A tryptophan on one helix of the target, a helix-turn-helix DNA binding domain protein, marks the site examined here. The site also takes in neighboring leucines, a glutamine, a glycine-tyrosine-serine loop and several basic residues. The binder is a 118-residue nanobody.

Target sequence: MKPISTATLKKRREREGYSQRQLALLCKCTQAAISALECGTMTQCSEDLANQIAKWLRRDVDELFIRNEDSRVARMTNAAGSKRQPVAA

Starting nanobody: EVQLQESGGGLVQAGGSLRLSCAASGSIFSIYIVGWYRQAPGKQREVVAVINSNGYTIYVDSVKGRFTISRDNAKNTVYLQMNSLKPEDTAVYYCNVHRSGPNPYDEWGKGTLVTVSS

A model of the two together, with the target as the first chain:
Amino acid sequence: MKPISTATLKKRREREGYSQRQLALLCKCTQAAISALECGTMTQCSEDLANQIAKWLRRDVDELFIRNEDSRVARMTNAAGSKRQPVAA
Amino acid sequence: EVQLQESGGGLVQAGGSLRLSCAASGSIFSIYIVGWYRQAPGKQREVVAVINSNGYTIYVDSVKGRFTISRDNAKNTVYLQMNSLKPEDTAVYYCNVHRSGPNPYDEWGKGTLVTVSS
Repeated sequence: MKPISTATLKKRREREGYSQRQLALLCKCTQAAISALECGTMTQCSEDLANQIAKWLRRDVDELFIRNEDSRVARMTNAAGSKRQPVAA
Repeated sequence: EVQLQESGGGLVQAGGSLRLSCAASGSIFSIYIVGWYRQAPGKQREVVAVINSNGYTIYVDSVKGRFTISRDNAKNTVYLQMNSLKPEDTAVYYCNVHRSGPNPYDEWGKGTLVTVSS
């Protein structure tokens, strides 16, 4: 899975009050993995990791991530002018 | 600056209940994320439950419905009520106080052993 927006992912983590290190502990991943997802150097992660991140950030996984087949349409957040569009719905 | 004191661990029979306490110095729980974690022998430390500064609680799936995290801001204490205990709940339980932002903080208790016998 790929983050819909790296900036939104970072802002949501900060809003919840977690450091990257703490979120990594909650998700049983490395801090480097969280940092890479937030800065865009890691463009994909496992579905299990995406589900863990969404759980601890109190969001549905489709609010933060898009499935791999759908990752090329992630920029579609601007297409409808309202919300994430083609897949999540 | 936060000092954590855990208590309430011990030996308990399967199906029993136990309440862990984590007391902190000062009135800081209102701004901190507080959590309970556990580590079984030979395993990595894992989250059990978290309570945020607004009182929202999140649990790992294996304890959901059996454990309850709560906070008493007047006593600067966080509790973990553990019901319907199973042998797989045997671990050292740690409390953690965490805050990101301009004055970040991350502190761990020393741990309290919980042993659940069959």

All structures and binding changes described here are computational predictions, not experimental observations. Numbering runs sequentially along each chain and follows no antibody scheme.

In the starting complex, the binder's framework residues Tyr37, Val47 and Trp108 cover target Leu25 and Leu26, while its Glu46 and Asp61 form salt bridges with target Lys28 and Lys55. Among the binder's variable loops, CDR2 lies against target Lys55, Trp56 and Arg58, CDR1 meets Gly17 and Tyr18, and CDR3 reaches from Gly17 to Gln22. Each mutant is compared with its parent, the best design up to that point.

Ile58→Gln + Ser100→Gly is predicted to improve binding. In CDR2, Gln58 keeps the isoleucine's contacts with target Trp56 and Arg58, and its amide adds a hydrogen bond to the Lys55 backbone. In CDR3, Gly100 gives up the serine's side-chain contacts with the target loop but retains the main-chain hydrogen bond to Gly17. Binder Glu46 also settles against target Lys28. Neither mutation can be credited alone, and both are carried forward.

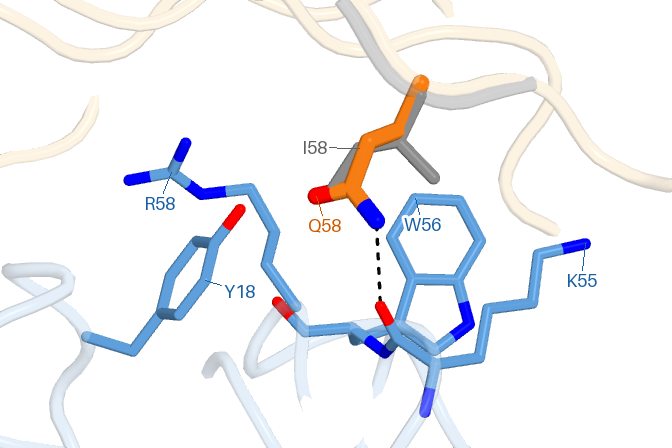
Ile58→Gln, with the old side chain in gray, the new one in orange, and target Tyr18, Lys55, Trp56 and Arg58 in blue. Throughout, dashed lines are the polar contacts of just the one model drawn; the text follows the consensus of the predictions, so the two can differ.

With Ile33→Met + Asp106→Glu, predicted affinity decreases sharply. Met33 in CDR1 lies against target Gly17 and Tyr18, as the isoleucine does. Glu106 in CDR3 forms a salt bridge with target Arg21, whereas the parent's aspartate only grazes Gln22. Apart from looser contact between binder Glu46 and target Lys28, the contacts offer little explanation, and the parent is kept.

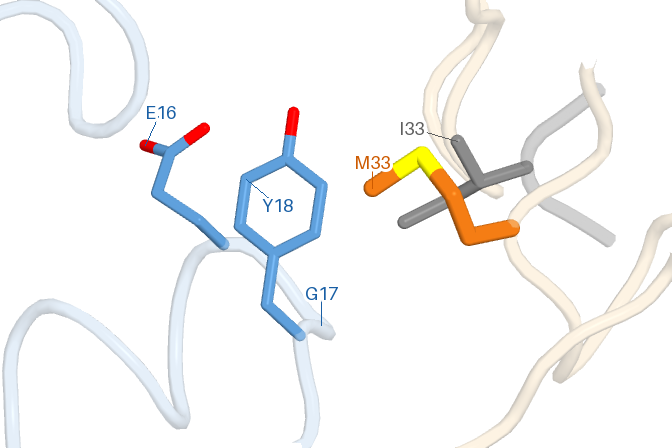
Ile33→Met beside target Glu16, Gly17 and Tyr18.

Ile33→Met + Tyr59→Phe is much less likely to bind, by the model, which cannot place this mutant reliably on the target. In the parent, CDR2 Tyr59 bonds to target Lys55 through its backbone, which phenylalanine could also do. Suspicion therefore falls on the flexible methionine shared with the previous mutant, although it is not tested alone.

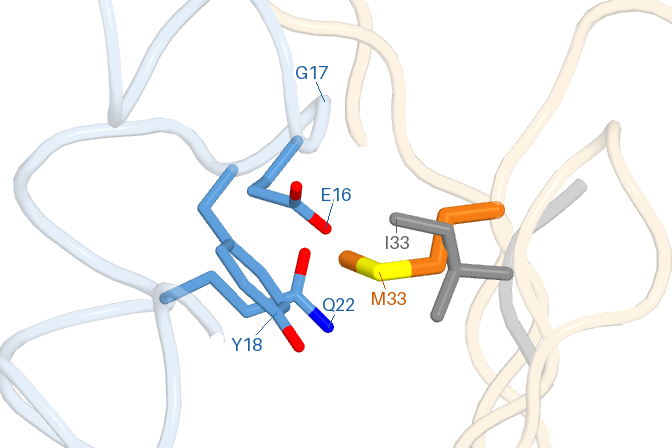
Ile33→Met with target Glu16, Gly17, Tyr18 and Gln22.

Tyr59→Trp + Gly100→Thr is expected to reduce affinity. The backbone bond from binder position 59 to target Lys55 survives. Thr100 hydrogen-bonds to the target's Gly17 backbone and touches Tyr18 and Ser19, but glycine's main-chain pairing with Gly17 is gone, as is the close fit of binder Glu46 against target Lys28. The added side-chain contacts may be a poor exchange for a close backbone approach.

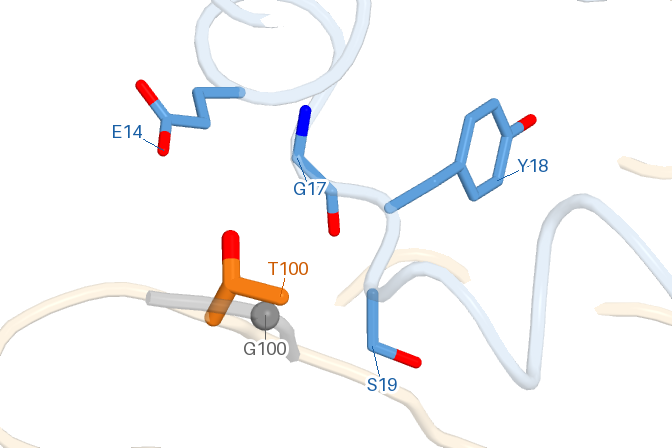
Gly100→Thr near target Gly17, Tyr18 and Ser19.

Ile33→Ser + Gln58→Ile is predicted to impair binding severely. No dependable complex emerges, so any explanation rests on the parent's contacts. Serine would offer target Gly17 and Tyr18 much less nonpolar surface, and the isoleucine side chain cannot supply the hydrogen bond to the target's Lys55 backbone.

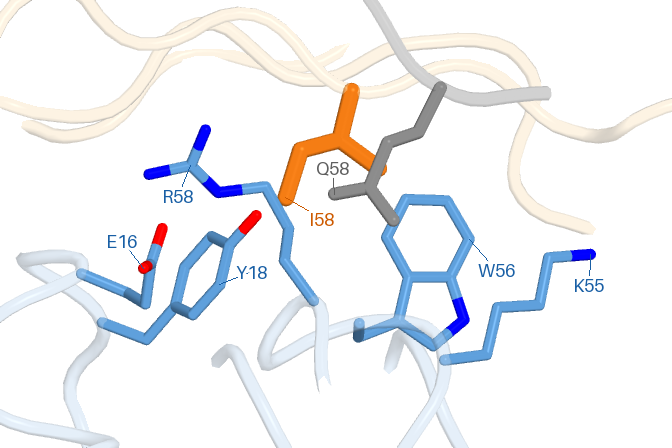
Gln58→Ile near target Lys55, Trp56 and Arg58.

For Asn52→Asp + Asn96→Leu, predicted affinity falls steeply, and the binding arrangement is uncertain. The parent's Asn52 in CDR2 only skims target Arg58, and placing a negative charge there does not rescue the pair. Its Asn96 in CDR3 hydrogen-bonds to target Gln22, so leucine plausibly deprives that amide of a polar partner.

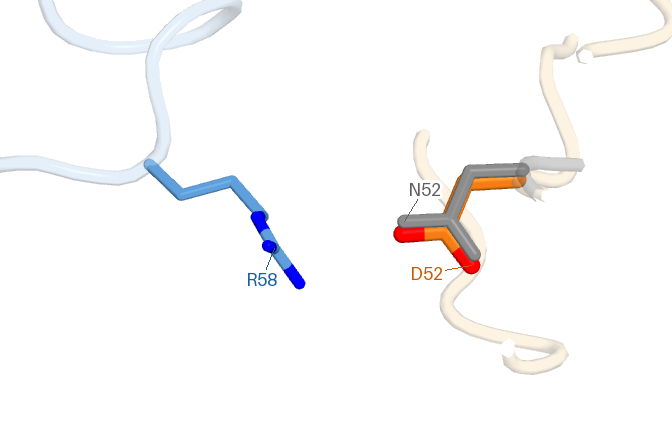
Asn52→Asp beside target Arg58.

Ile33→Gly + Tyr59→Trp is expected to reduce affinity greatly. Gly33 loses the contact with target Gly17 and Tyr18, while Trp59 keeps the backbone bond to Lys55. Other CDR2 contacts shift: binder Val50 leaves target Trp56, binder Gln58 moves its hydrogen bond from the backbone of target Lys55 to that of Trp56, and binder Asn52 bonds to target Glu16. Removing the isoleucine may thus alter how the whole nanobody sits.

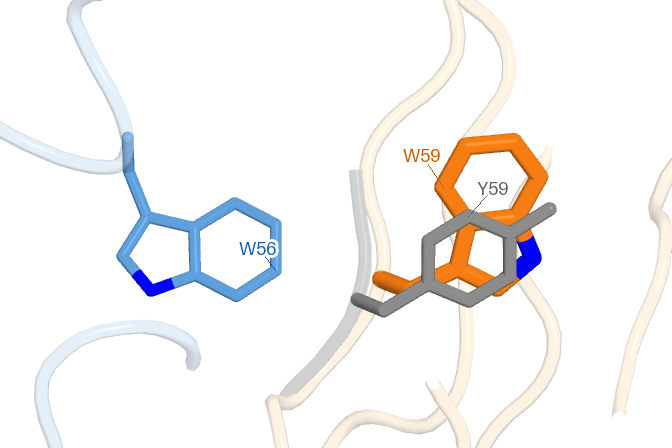
Tyr59→Trp with target Trp56.

The model makes Tyr56→Trp + His98→Asp far less likely to bind and gives no trustworthy structure for the complex. In the parent, CDR2 Tyr56 rests against target Arg58, and CDR3 His98 contacts target Tyr18 and Gln22 while hydrogen-bonding to the Ser19 backbone. A short, charged aspartate would probably fill the histidine's place poorly, though the bulkier tryptophan may also contribute.

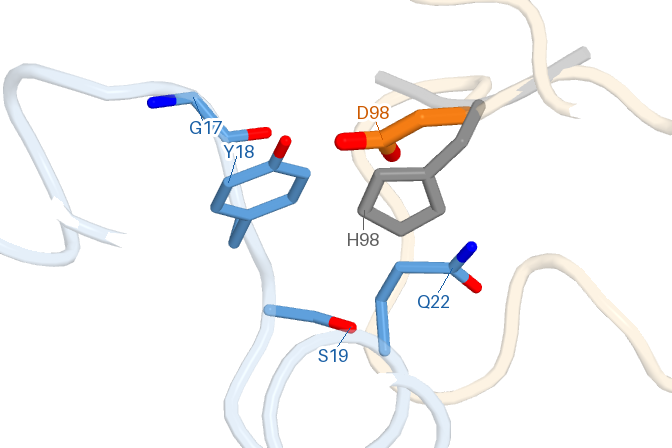
His98→Asp overlaid on the parent's pose, with target Gly17, Tyr18, Ser19 and Gln22.

With Asn96→Gln + Asp106→Ser, predicted affinity increases. Gln96 preserves the hydrogen bond to target Gln22 with a longer side chain, and Ser106, like the aspartate, hardly reaches that residue. The new contacts arise elsewhere in CDR3, where His98 gains a hydrogen bond to the target's Gly17 backbone and Pro104 meets target Ser19. This suggests a better-seated loop, enough to outweigh looser contact between binder Glu46 and target Lys28 and the approach of binder Lys64 to the like-charged target Lys55. This mutant becomes the parent.

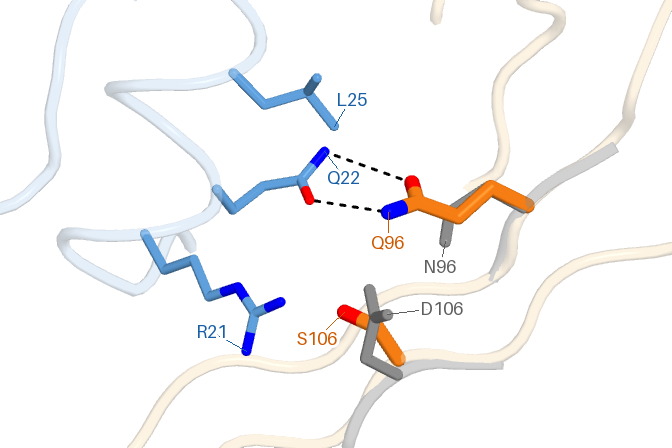
Asn96→Gln + Asp106→Ser with target Arg21, Gln22 and Leu25.

Tyr56→Ser + Gln58→Ile is predicted to impair binding badly relative to this new parent, and its position on the target is unresolved. The mutations remove both the aromatic ring that lies against target Arg58 and the amide that bonds to the target's Lys55 backbone, which probably weakens the hold of CDR2.

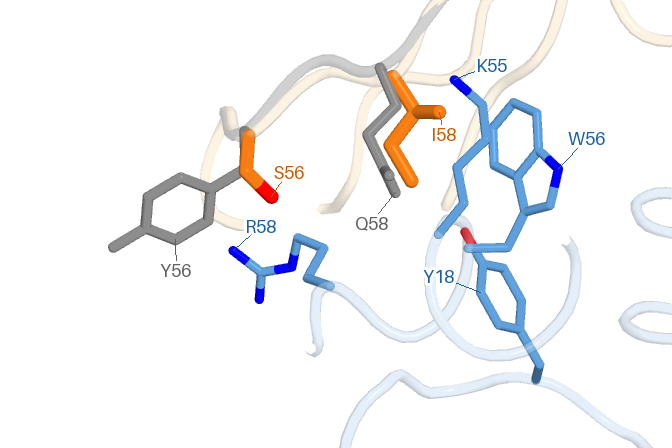
Tyr56→Ser + Gln58→Ile overlaid on the parent's pose, with target Tyr18, Lys55, Trp56 and Arg58.

Arg99→Thr + Ser106→His brings a large decrease in predicted affinity, with no reliable bound structure. In the parent these CDR3 residues make only marginal contact, with target Gly17 and Gln22 respectively, so direct contacts do not explain the result. An effect on the shape of the loop is possible.

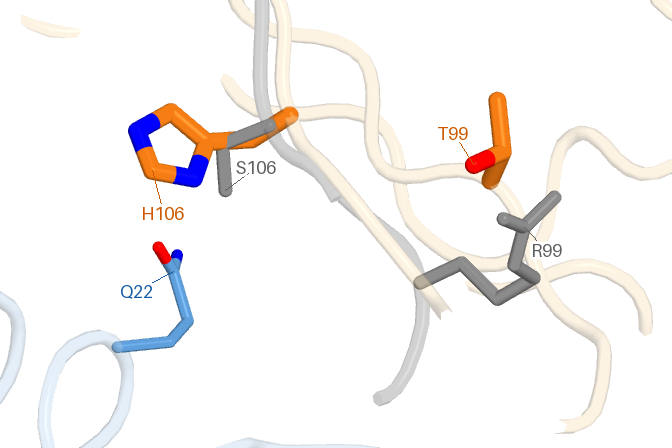
Arg99→Thr + Ser106→His overlaid on the parent's pose, near target Gln22.

Val50→Ile + Gln58→Leu is less likely to bind, by the model. Ile50 in CDR2 keeps the valine's contact with target Trp56 and extends to Tyr18. Leu58 still lies against target Trp56 and Arg58 but makes no hydrogen bond to the Lys55 backbone. Since the nonpolar contacts survive, the missing bond is the likelier cause, consistent with the designs that carry isoleucine at binder position 58.

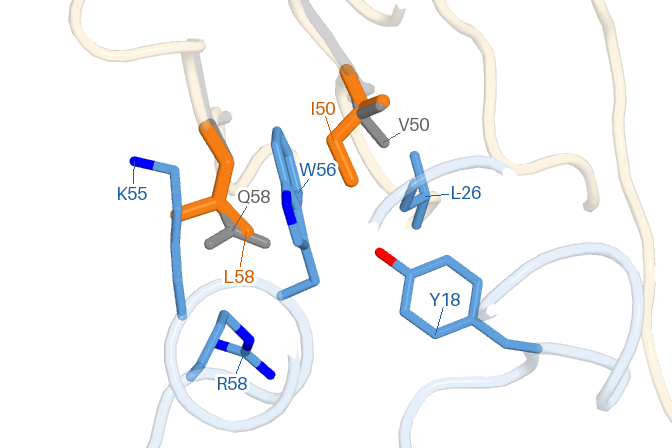
Val50→Ile + Gln58→Leu among target Tyr18, Leu26, Lys55, Trp56 and Arg58.

Ile33→Leu + Gly100→Leu is expected to reduce affinity drastically, and the model settles on no credible complex. Both binder positions meet target Gly17 in the parent. A bulky Leu100 could obstruct the main-chain pairing there, and Leu33, though similarly hydrophobic, branches differently from isoleucine and may fit less well.

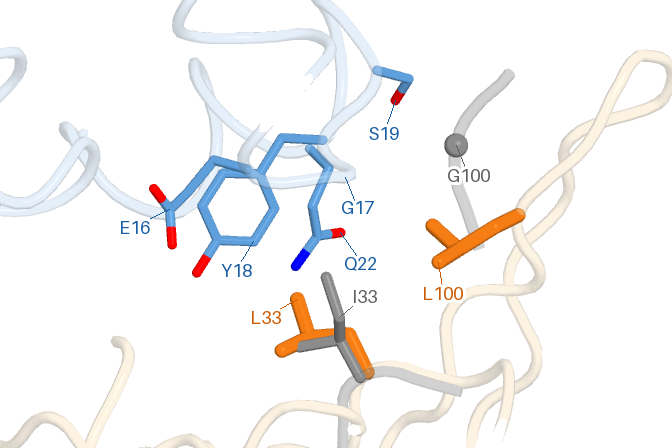
Ile33→Leu + Gly100→Leu overlaid on the parent's pose, near target Gly17, Tyr18 and Ser19.

For Tyr56→Arg + Gly100→Ser, predicted affinity decreases greatly. Binder Arg56 still touches target Arg58 but brings like charges together, and binder Gln58 loses its own contact with that arginine. Ser100 touches target Gly17 and Tyr18 and hydrogen-bonds to the Gly17 backbone, yet lacks glycine's main-chain pairing. Either change could account for the loss.

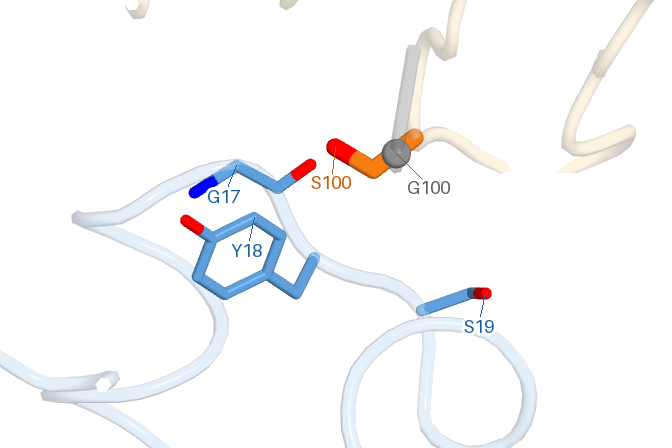
Gly100→Ser beside target Gly17, Tyr18 and Ser19.

Tyr56→Lys + Tyr59→Gly is predicted to impair binding strongly. Lys56 again puts a positive charge in place of the aromatic ring beside target Arg58. Gly59 maintains the backbone bond to target Lys55, although losing this ring may make CDR2 more flexible. Binder Lys64 moves away from target Lys55, without offsetting the loss.

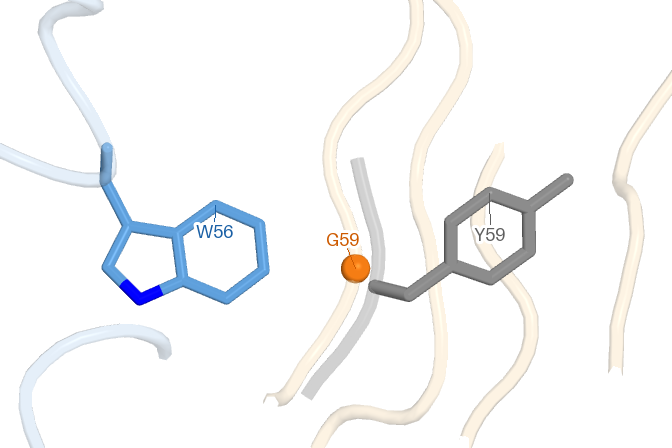
Tyr59→Gly with target Trp56.

By the model, Tyr56→Ser + Gly100→Thr is much less likely to bind. Ser56 scarcely reaches target Arg58, Thr100 touches target Gly17 without a hydrogen bond, and binder Pro104 leaves target Ser19. Because a neutral replacement at binder position 56 also fares poorly, loss of the tyrosine ring may matter apart from any charge repulsion.

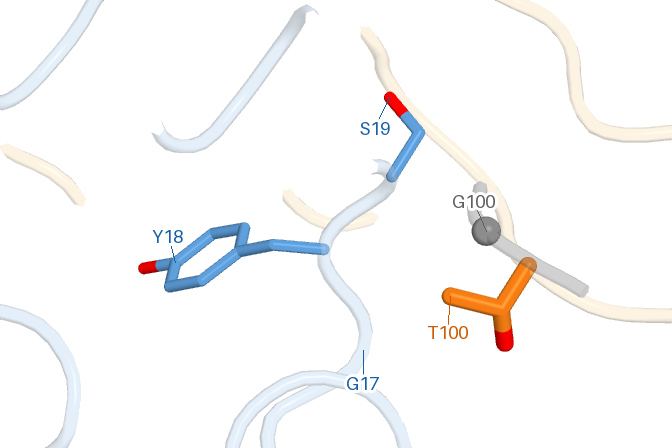
Gly100→Thr beside target Gly17, Tyr18 and Ser19.

Val50→Tyr + Ser106→Thr is expected to reduce affinity steeply, and no bound arrangement is predicted with confidence. The parent's Val50 sits against target Trp56, where a tyrosine ring may be too large. Its Ser106 only brushes target Gln22, but an effect of threonine on CDR3 cannot be excluded.

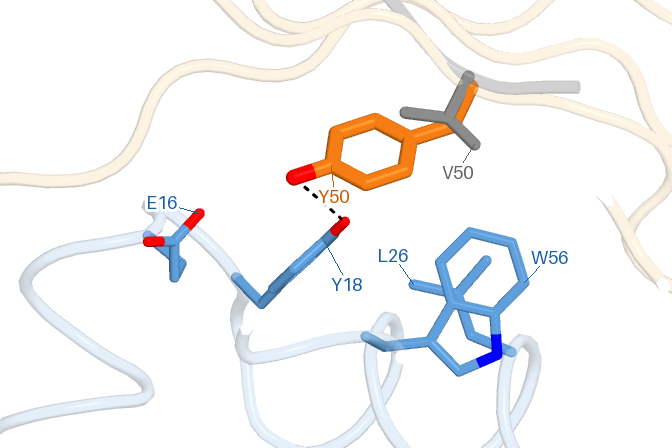
Val50→Tyr among target Glu16, Tyr18, Leu26 and Trp56.

The best design overall carries Ile58→Gln + Asn96→Gln + Ser100→Gly + Asp106→Ser. It is predicted to bind far better than the starting nanobody, and its interface is modelled with confidence.

Final nanobody: EVQLQESGGGLVQAGGSLRLSCAASGSIFSIYIVGWYRQAPGKQREVVAVINSNGYTQYVDSVKGRFTISRDNAKNTVYLQMNSLKPEDTAVYYCQVHRGGPNPYSEWGKGTLVTVSS

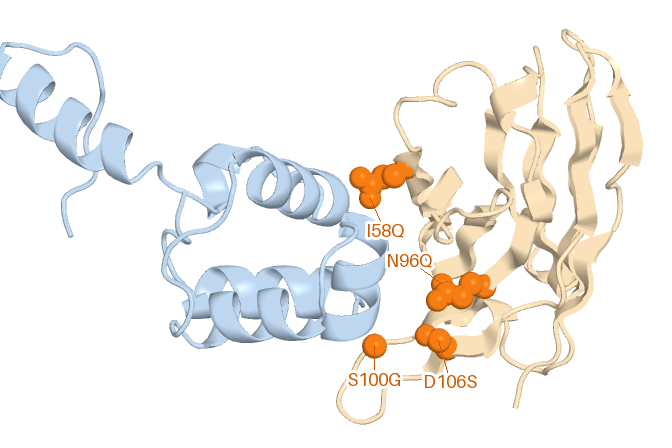
The whole final complex, with the target in pale blue, the binder in pale orange, and side chains that differ from the start as orange spheres.

The predictions favor a binder that combines well-fitted nonpolar contacts with hydrogen bonds to the target backbone, although each positional preference is inferred from paired mutations. Along the target's Gly17 to Ser19 loop, they favor binder Ile33 for its hydrophobic shape, His98 for ring contact and hydrogen bonding, and Gly100 for main-chain pairing. Facing target Gln22, they favor an amide at binder position 96, best as glutamine together with Ser106. Around target Lys55, Trp56 and Arg58, the binder does best with a compact Val50, an aromatic Tyr56 and a hydrogen-bonding Gln58. Binder Tyr59 bonds through its backbone, but no mutant replacing it improves on its parent. The framework's hydrophobic Tyr37, Val47 and Trp108 and acidic Glu46 and Asp61 complete the modelled interface, with no alternatives tested.

On the binder, the predictions argue against replacing Ile33 or Tyr56, especially with a positive charge facing target Arg58. They also disfavor nonpolar side chains at positions 58 and 96, a large ring at 50, an acid at 98, and a side chain at 100, even where it adds contact with the target.